# Nanobody substitutions against a Ruminococcus WXG100 protein

The target is a WXG100 family type VII secretion target from Ruminococcus.

Target sequence: MSEHTIRAQTEHPEEAILAFSKELGEYVDTMSRLFLQLKQEHANMHDFWRGEQYDRFSAFLDATVADAVKQLKLLHAMEGDLARKAKLLREAQRQ

Starting nanobody, numbered sequentially along the chain: EVQLVESGGGLVQAGGSLRLSCVASGIFSILFRVAWYRQPPGNERDWVATIKGSETDYADSVKGRFTVSRDNAKNTLYLQMNSLEPEDTATYYCWDRTLKIWGQGTLVTVSS

Predicted complex (target, then binder):
């Protein structure tokens, strides 16, 4: 990392933190939509795929999505924590 | 399979109050970025209020009269509407920005 880049990041840390918080929020939104789409596509397969293998895959997918939702909630909480940290740093700099 | 269902609409006289609810069901609930919109008869859908985490924001036309809130334990978004005016007559919709889904709407009619 160049000396130039290091100086820019340390001069405006609240802006860097806020930018990362926004990027994390976009990742959370995108991942949420992709899991929802995957669930929908799997449900659509029921029109021409039935039986015990489909049911086992459905159970696996449901558990996988439930775990992903738990992680997405944690990432969303981190997004909020970072935004609050950026606000506090901004206020400290304005004194 | 995620669904948003609004309720609490009805007929109310000017100056009155209503509380709208939007209940999320399914594996993804209204948890992240949610908003209320309204569509007056014959008009386009207008933004009313947003809640993201603990932050709220309101359209100028409803500030001081409307309060948005959320109960995460019940997966429910609320809109408390006070000092209602005939211009508030509209179908009210909840919107989940994260999932890009709309509820079905609940009609609010404010008579003079």
């Amino acid at each position: 990392m160049s000396e130039h880049t290091i100086r820019a990041q340390t001069e405006h840390p609240e802006e860097a933190i806020l930018a990362f918080s926004k990027e994390l929020g976009e990742y959370v939104d995108t991942m949420s939509r992709l899991f929802l789409q995957l669930k929908q596509e799997h449900a659509n397969m029921h029109d021409f795929w039935r039986g015990e293998q489909y049911d086992r895959f459905s159970a696996f997918l449901d558990a996988t999505v439930a775990d992903a939702v738990k992680q997405l909630k944690l990432l969303h909480a981190m997004e909020g924590d970072l935004a609050r940290k950026a606000k506090l740093l901004r206020e400290a700099q304005r004194q | 399979e995620v669904q948003l269902v609004e309720s609490g609409g009805g007929l109310v006289q000017a100056g009155g109050s209503l509380r709208l609810s939007c209940v999320a069901s399914g594996i993804f609930s209204i948890l992240f970025r949610v908003a209320w919109y309204r569509q007056p008869p014959g008009n386009e859908r207008d933004w009313v209020a947003t809640i993201k985490g603990s932050e709220t924001d309101y359209a100028d036309s409803v500030k001081g009269r409307f309060t948005v809130s959320r109960d995460n334990a019940k997966n429910t978004l609320y809109l408390q509407m006070n000092s209602l005016e005939p211009e508030d007559t509209a179908t009210y919709y909840c919107w989940d920005r994260t999932l890009k889904i709309w509820g079905q709407g609940t009609l609010v009619t404010v008579s003079s």

All structures and binding changes described here are computed predictions, not experimental observations.

## 1. I27L and K100L

Together, I27L and K100L are expected to hurt binding severely. In the starting binder, Ile27 of CDR1 rests against target Val65, while Lys100 of CDR3 lies against target Arg33 despite their shared positive charge. The variant has no reliable placement on the target, and neither substitution can be blamed alone. The start remains the working design.

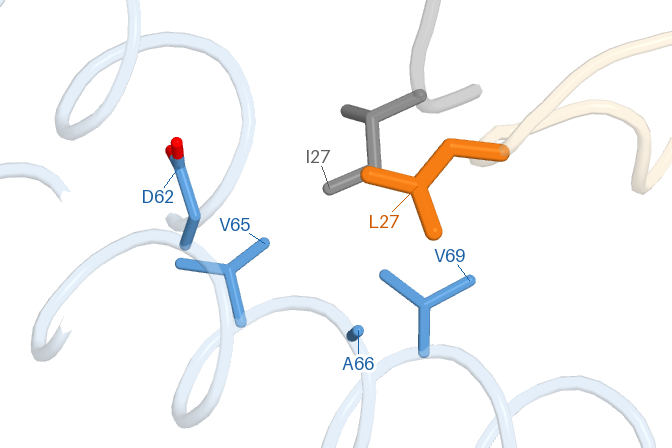
I27L near target Asp62, Val65, Ala66 and Val69, with the old side chain gray, the new one orange and target residues blue. In every panel, a dashed line is a polar contact in that particular model; the discussion ignores those that don't recur across predictions.

## 2. G53H

G53H, in CDR2, is predicted to improve binding. Glycine makes no lasting contact, whereas histidine fits against target His76, Glu79 and Gly80, hydrogen bonding to the His76 side chain and the backbones of His76 and Gly80. A polar ring reaching this helix apparently outweighs the loss of the salt bridge between binder Arg97 and target Asp29. His53 joins the working design.

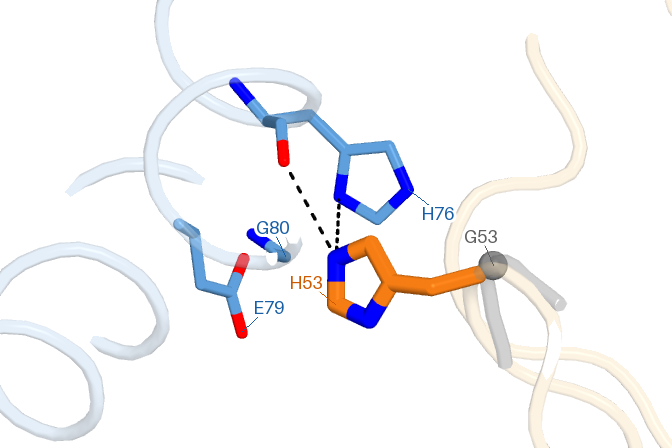
G53H with target His76, Glu79 and Gly80.

## 3. T98N

With T98N in CDR3, the binder ranks far lower. Thr98 nestles against target Asp29 and hydrogen bonds to it, while its backbone bonds to target Arg33. Asparagine is also polar, yet gives no dependable bound structure. The site may need threonine's particular hydroxyl position and branched shape, and Thr98 stays.

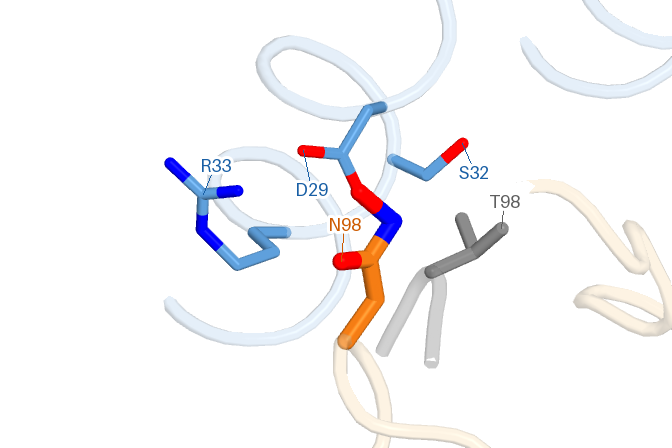
T98N beside target Asp29, Ser32 and Arg33.

## 4. F32L and R33H

The CDR1 pair F32L and R33H is much less likely to bind, by the model. Binder Phe32 sits among target Val28, Leu72, Lys73 and His76. Binder Arg33 forms salt bridges with target Asp29 and Glu79 and hydrogen bonds to the Gly25 backbone. The variant's position is uncertain, perhaps because packing surface and positive charge shrink together. Neither substitution is kept.

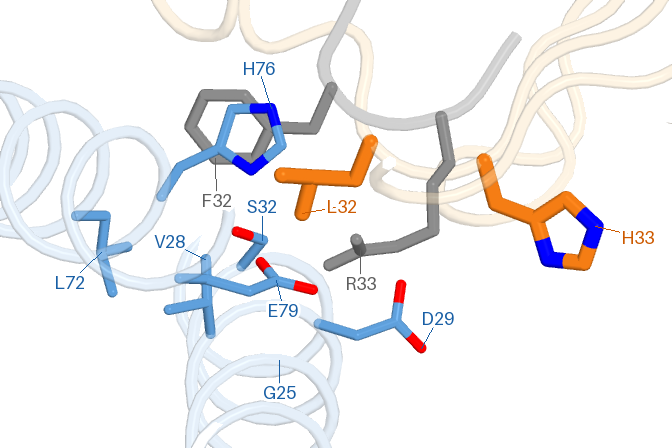
F32L and R33H among target Val28, Asp29, Leu72, His76 and Glu79.

## 5. R33H and K100R

Combining R33H with K100R is predicted to impair binding greatly. Binder His33 only grazes target Asp29, losing arginine's salt bridges, and Arg100 still faces the like charge of target Arg33. Binder Ile30 gains target Lys73, but Val2 loses target Leu36 and Phe28 loses target Leu72. The short, mostly neutral histidine is a plausible cause, though it is not isolated. The pair is dropped.

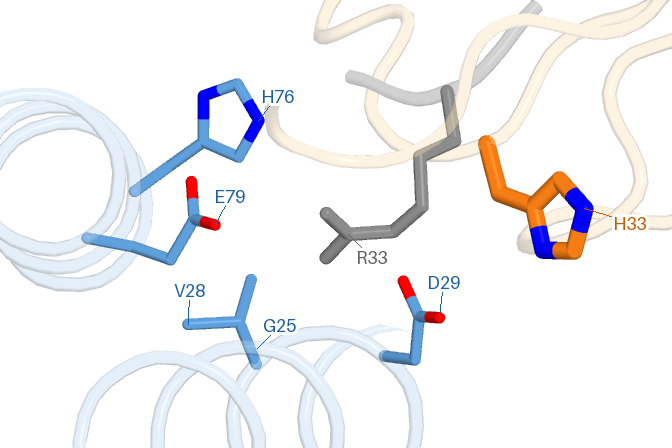
R33H with target Gly25, Asp29 and Glu79.

## 6. F32N

F32N alone ranks far below the working design and is not kept. The phenyl ring that spans target Val28, Leu72, Lys73 and His76 becomes a small amide, and no trustworthy complex emerges. This partly hydrophobic patch probably needs a broad nonpolar side chain to cover it.

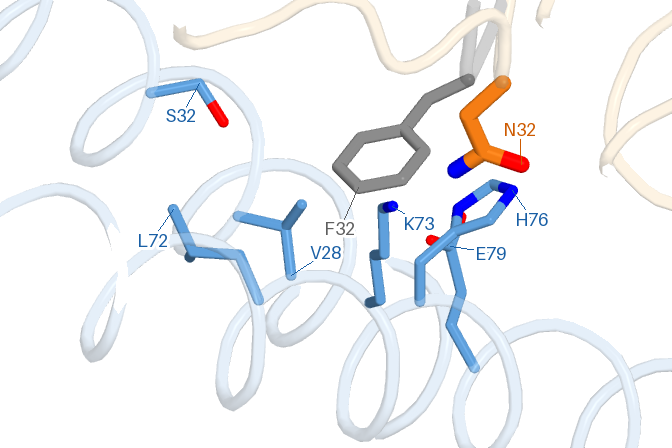
F32N laid onto the earlier design's pose, near target Val28, Leu72, Lys73 and His76.

## 7. F32L and L99Y

F32L with L99Y is expected to hurt considerably. In CDR3, Tyr99 retains leucine's contacts with target Ser32 and Leu36, but binder Leu32 reaches only target His76. Binder Phe28 trades target Ser32 and Leu72 for Lys39, and binder Arg33 loses its bond to target Gly25. New packing of binder Ile30 against target Val69 and Lys73 does not appear to compensate. Leucine may be too small at position 32, although tyrosine could also contribute. Both are discarded.

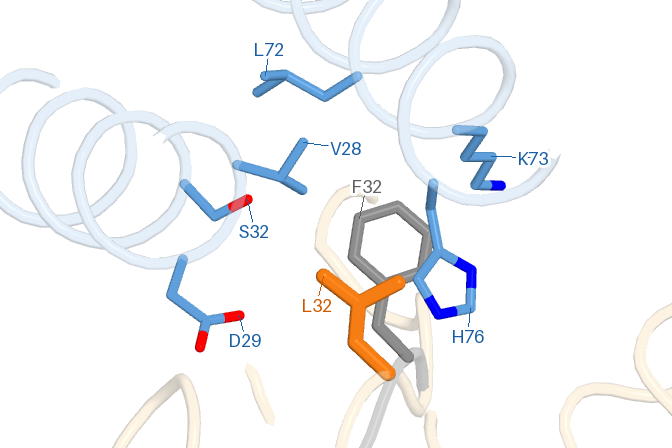
F32L facing target Val28, Leu72, Lys73 and His76.

## 8. I27V and R33S

The variant carrying I27V and R33S ranks much lower. Binder Ser33 holds none of arginine's contacts, and the nanobody shifts: position 27 moves from target Asp62 and Val65 to Val69 and Lys73. Binder Glu1 gains a salt bridge to target Lys39, and Ile30 meets target Val28 and His76. However, binder Phe28 and Phe32 both leave target Leu72, and Phe32 also leaves Val28. This seems a poorer fit, and the working design stands.

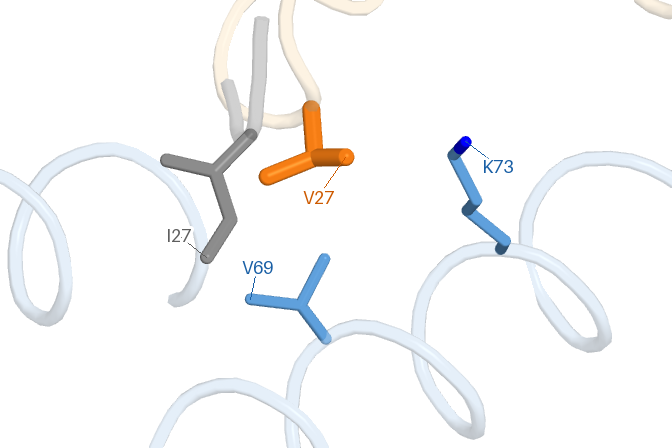
I27V near target Val69 and Lys73, with the old binder laid onto the new pose.

## 9. R33H and V34M

By the model, R33H plus V34M makes binding far less likely. Binder Val34 in CDR1 has no regular target partner, so the direct contacts at stake belong to neighbouring Arg33. Without a settled structure for the variant, their loss cannot be separated from an effect of methionine on the loop. The pair is set aside.

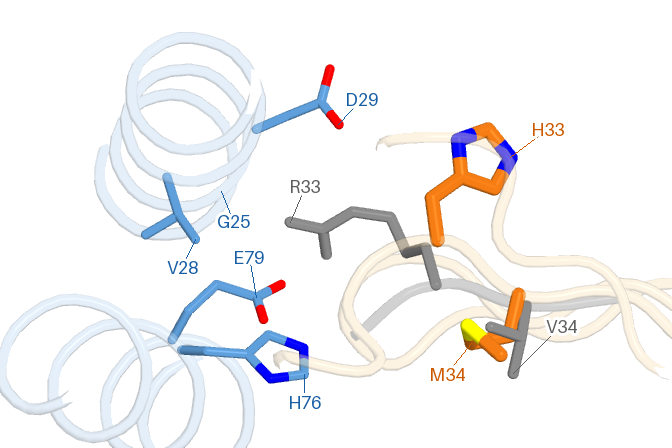
R33H and V34M near target Gly25, Asp29 and Glu79.

## 10. R33P and E55P

R33P and E55P are predicted to impair binding sharply, and neither is retained. In the working design, Glu55 of CDR2 forms a salt bridge with target Lys87, so both substitutions remove a charge that complements the target. Proline also restricts the backbone and may distort the loops. No convincing binding position is found.

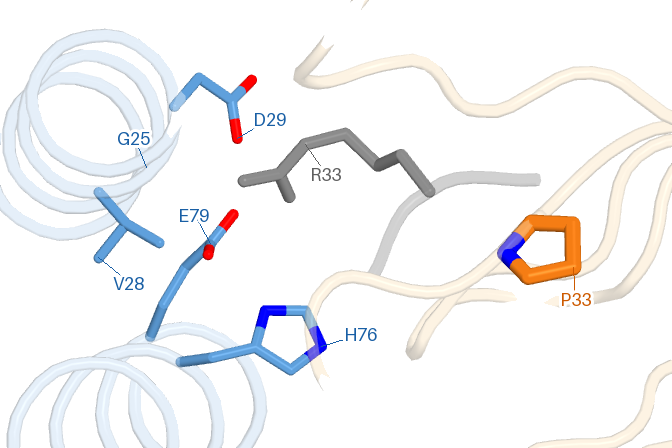
R33P laid onto the earlier design's pose, beside target Gly25, Asp29 and Glu79.

## 11. E55W and T98Y

Introducing E55W and T98Y ranks the binder far lower. Tryptophan cannot make the salt bridge to target Lys87, and tyrosine may be too bulky for threonine's place against target Asp29. Both explanations are tentative because the bound arrangement is unresolved. The working design is unchanged.

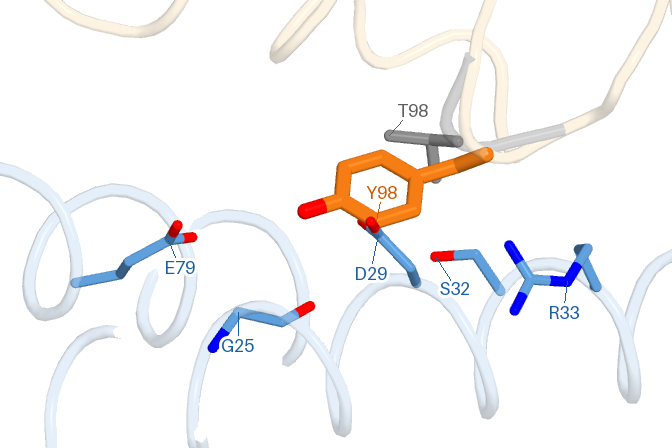
T98Y laid onto the earlier design's pose, with target Asp29, Ser32 and Arg33.

## 12. R33M and L99R

R33M together with L99R is expected to hurt badly. Methionine offers no charge to target Asp29 and Glu79. Arginine replaces a leucine lying against target Ser32 and Leu36, potentially putting charge on a nonpolar surface near the target's own Arg33. The model cannot place this variant reliably, and it is dropped.

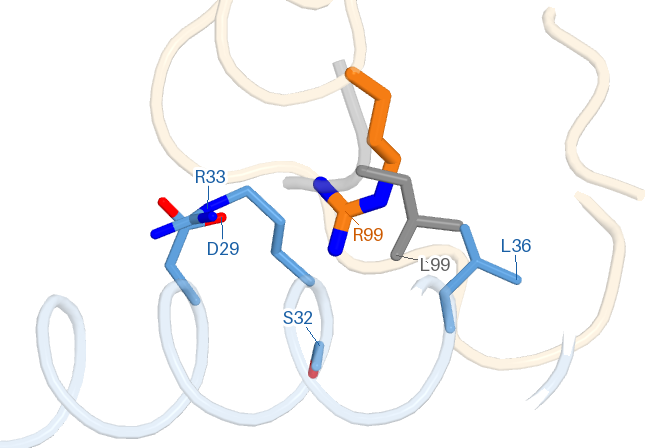
L99R near target Ser32, Arg33 and Leu36.

## 13. S54E and K100R

With S54E and K100R, the nanobody is more likely to bind, by the model. Position 54 in CDR2 makes no persistent contact before or after, and Arg100 lies against the like-charged target Arg33 as lysine does. The only gain is binder Glu1 touching target Lys39, so the contacts do not readily explain the result. Both substitutions enter the working design.

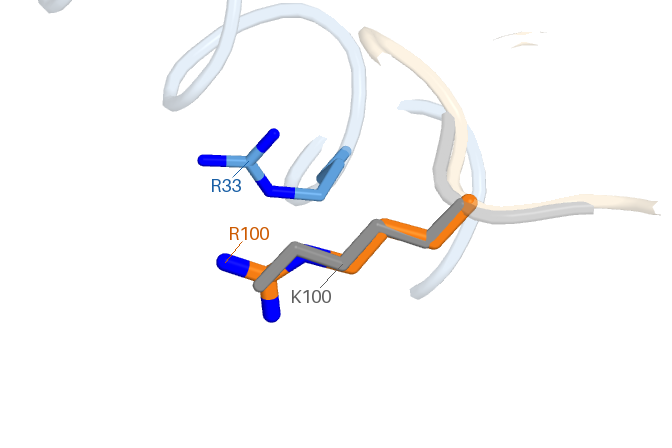
K100R beside target Arg33.

## 14. T98L and L99P

T98L and L99P are predicted to impair binding heavily. Leucine lacks the hydroxyl that bonds to target Asp29, while proline may bend CDR3 and give up packing against target Ser32 and Leu36. No well-defined complex is available to separate these possibilities. The binder keeps Thr98 and Leu99.

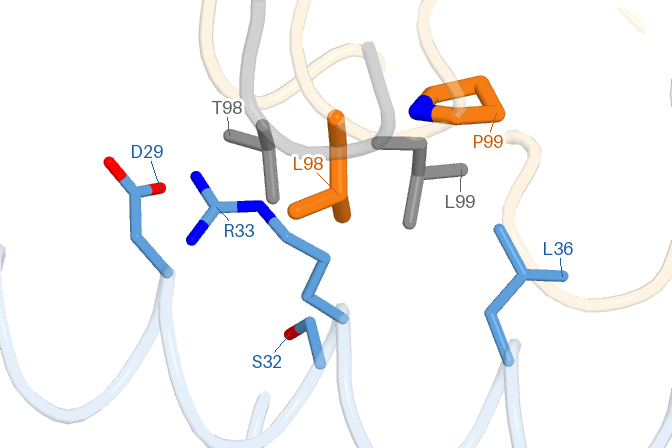
T98L and L99P with target Asp29, Ser32, Arg33 and Leu36.

## 15. D57K

D57K ranks about level with the working design. Neither aspartate nor lysine at this CDR2 position engages the target consistently, which probably explains why reversing the charge matters so little. Asp57 stays.

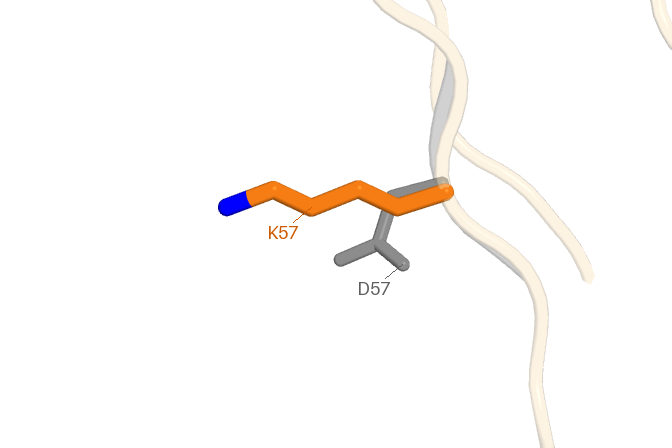
D57K, with no target residue near enough to draw.

## 16. F32L and R33H

Applied to the current working design, F32L and R33H rank lower, though by less than in variant 4. Binder Leu32 retains only target His76, His33 has no stable partner, and Glu1 loses target Lys39. Binder Lys52 now leans on target His76 and forms a salt bridge with Glu79, while binder Ile30 reaches target Lys73. These gains may offset part of the loss, but the pair is not adopted.

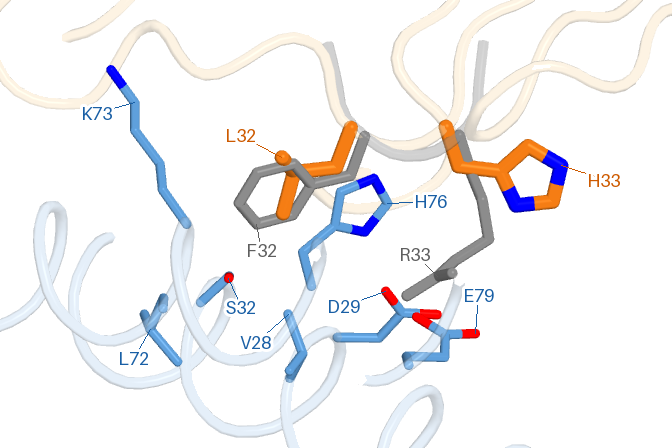
F32L and R33H near target Val28, Asp29, Leu72, His76 and Glu79.

## 17. F32L and R33K

Pairing F32L with R33K is expected to hurt greatly. Binder Lys33 preserves the bond to target Gly25 and the salt bridge to Asp29, while Lys52 takes over target Glu79. Binder Leu32 engages only target His76, through packing and a backbone hydrogen bond. Lost aromatic packing may matter, but the contacts do not explain why this fares worse than variant 16. Neither substitution is carried forward.

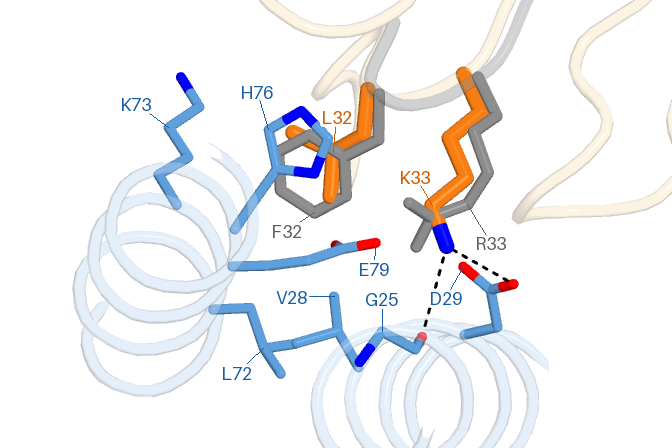
R33K and F32L with target Gly25, Asp29, His76 and Glu79.

## 18. S29A and V34M

S29A and V34M, both in CDR1, are expected to help. Neither original residue has a steady partner; Ala29 just brushes target Lys73, and Met34 remains unengaged. Binder Phe28 exchanges target Ser32 for Lys39. A subtle change in loop shape is possible, but the contacts give no clear cause. Both substitutions pass into the working design.

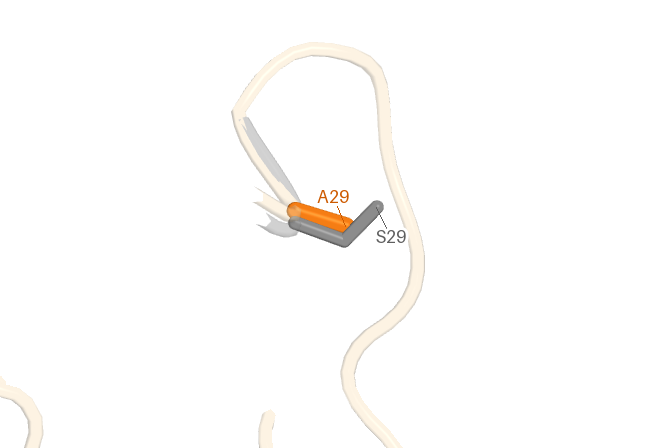
S29A, with no target residue within drawing distance.

## 19. R33H and E55D

R33H with E55D leaves predicted binding about the same. Binder His33 loses arginine's contacts, and the shorter Asp55 scarcely reaches target Lys87. Binder Lys52, however, settles against target His76 and forms a salt bridge with Glu79. With Phe32 still present, this replacement may be enough, suggesting that the need for binder Arg33 depends on the surrounding sequence. The working design stays as it is.

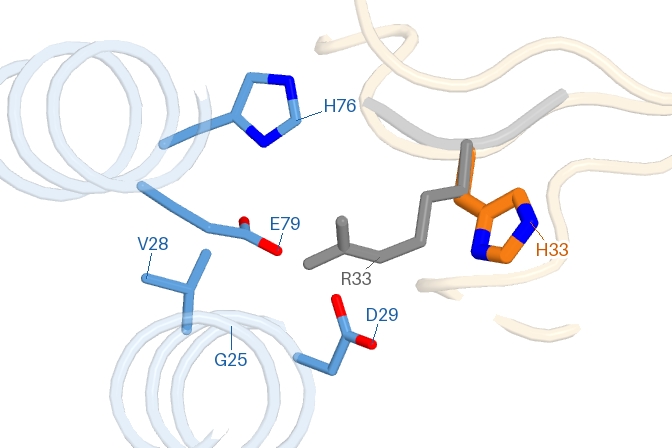
R33H beside target Asp29, His76 and Glu79.

## The final design and what the target favors

The best design is variant 18, carrying S29A, V34M, G53H, S54E and K100R. It ranks far higher than the start, and its interface is predicted with confidence.

Final sequence: EVQLVESGGGLVQAGGSLRLSCVASGIFAILFRMAWYRQPPGNERDWVATIKHEETDYADSVKGRFTVSRDNAKNTLYLQMNSLEPEDTATYYCWDRTLRIWGQGTLVTVSS

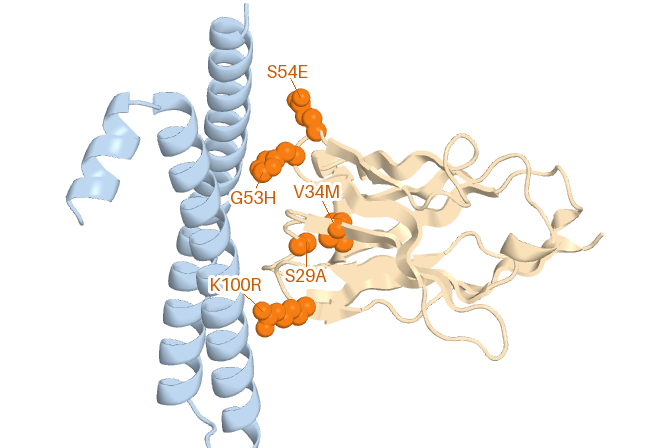
The final complex, with the target pale blue, the binder pale orange and side chains that differ from the start as orange spheres.

The predictions favor hydrophobic coverage of the target's helices. Binder Phe28 covers target Phe35, Leu36, Lys39, Val65 and Val69, supported by Ile27 on target Val65 and Ala66, and by Val2 and Leu99 on target Leu36. Binder position 32 appears to need a large aromatic side chain across target Val28, Leu72, Lys73 and His76, since every variant replacing Phe32 ranks lower.

Around this core, the model favors complementary polar groups: a compact hydroxyl-bearing Thr98 at target Asp29, His53 against target His76, Glu79 and Gly80, and a positive side chain facing target Asp29 and Glu79. Binder Arg33 supplies that charge, though Lys52 can apparently stand in at Glu79. Binder Glu55 pairs with target Lys87, but its value is never isolated.

The predictions argue against shrinking Phe32, replacing Thr98, or removing binder Arg33 without compensation. Variants with loop prolines or a replacement for Leu99 also rank far lower, although those substitutions always come in pairs.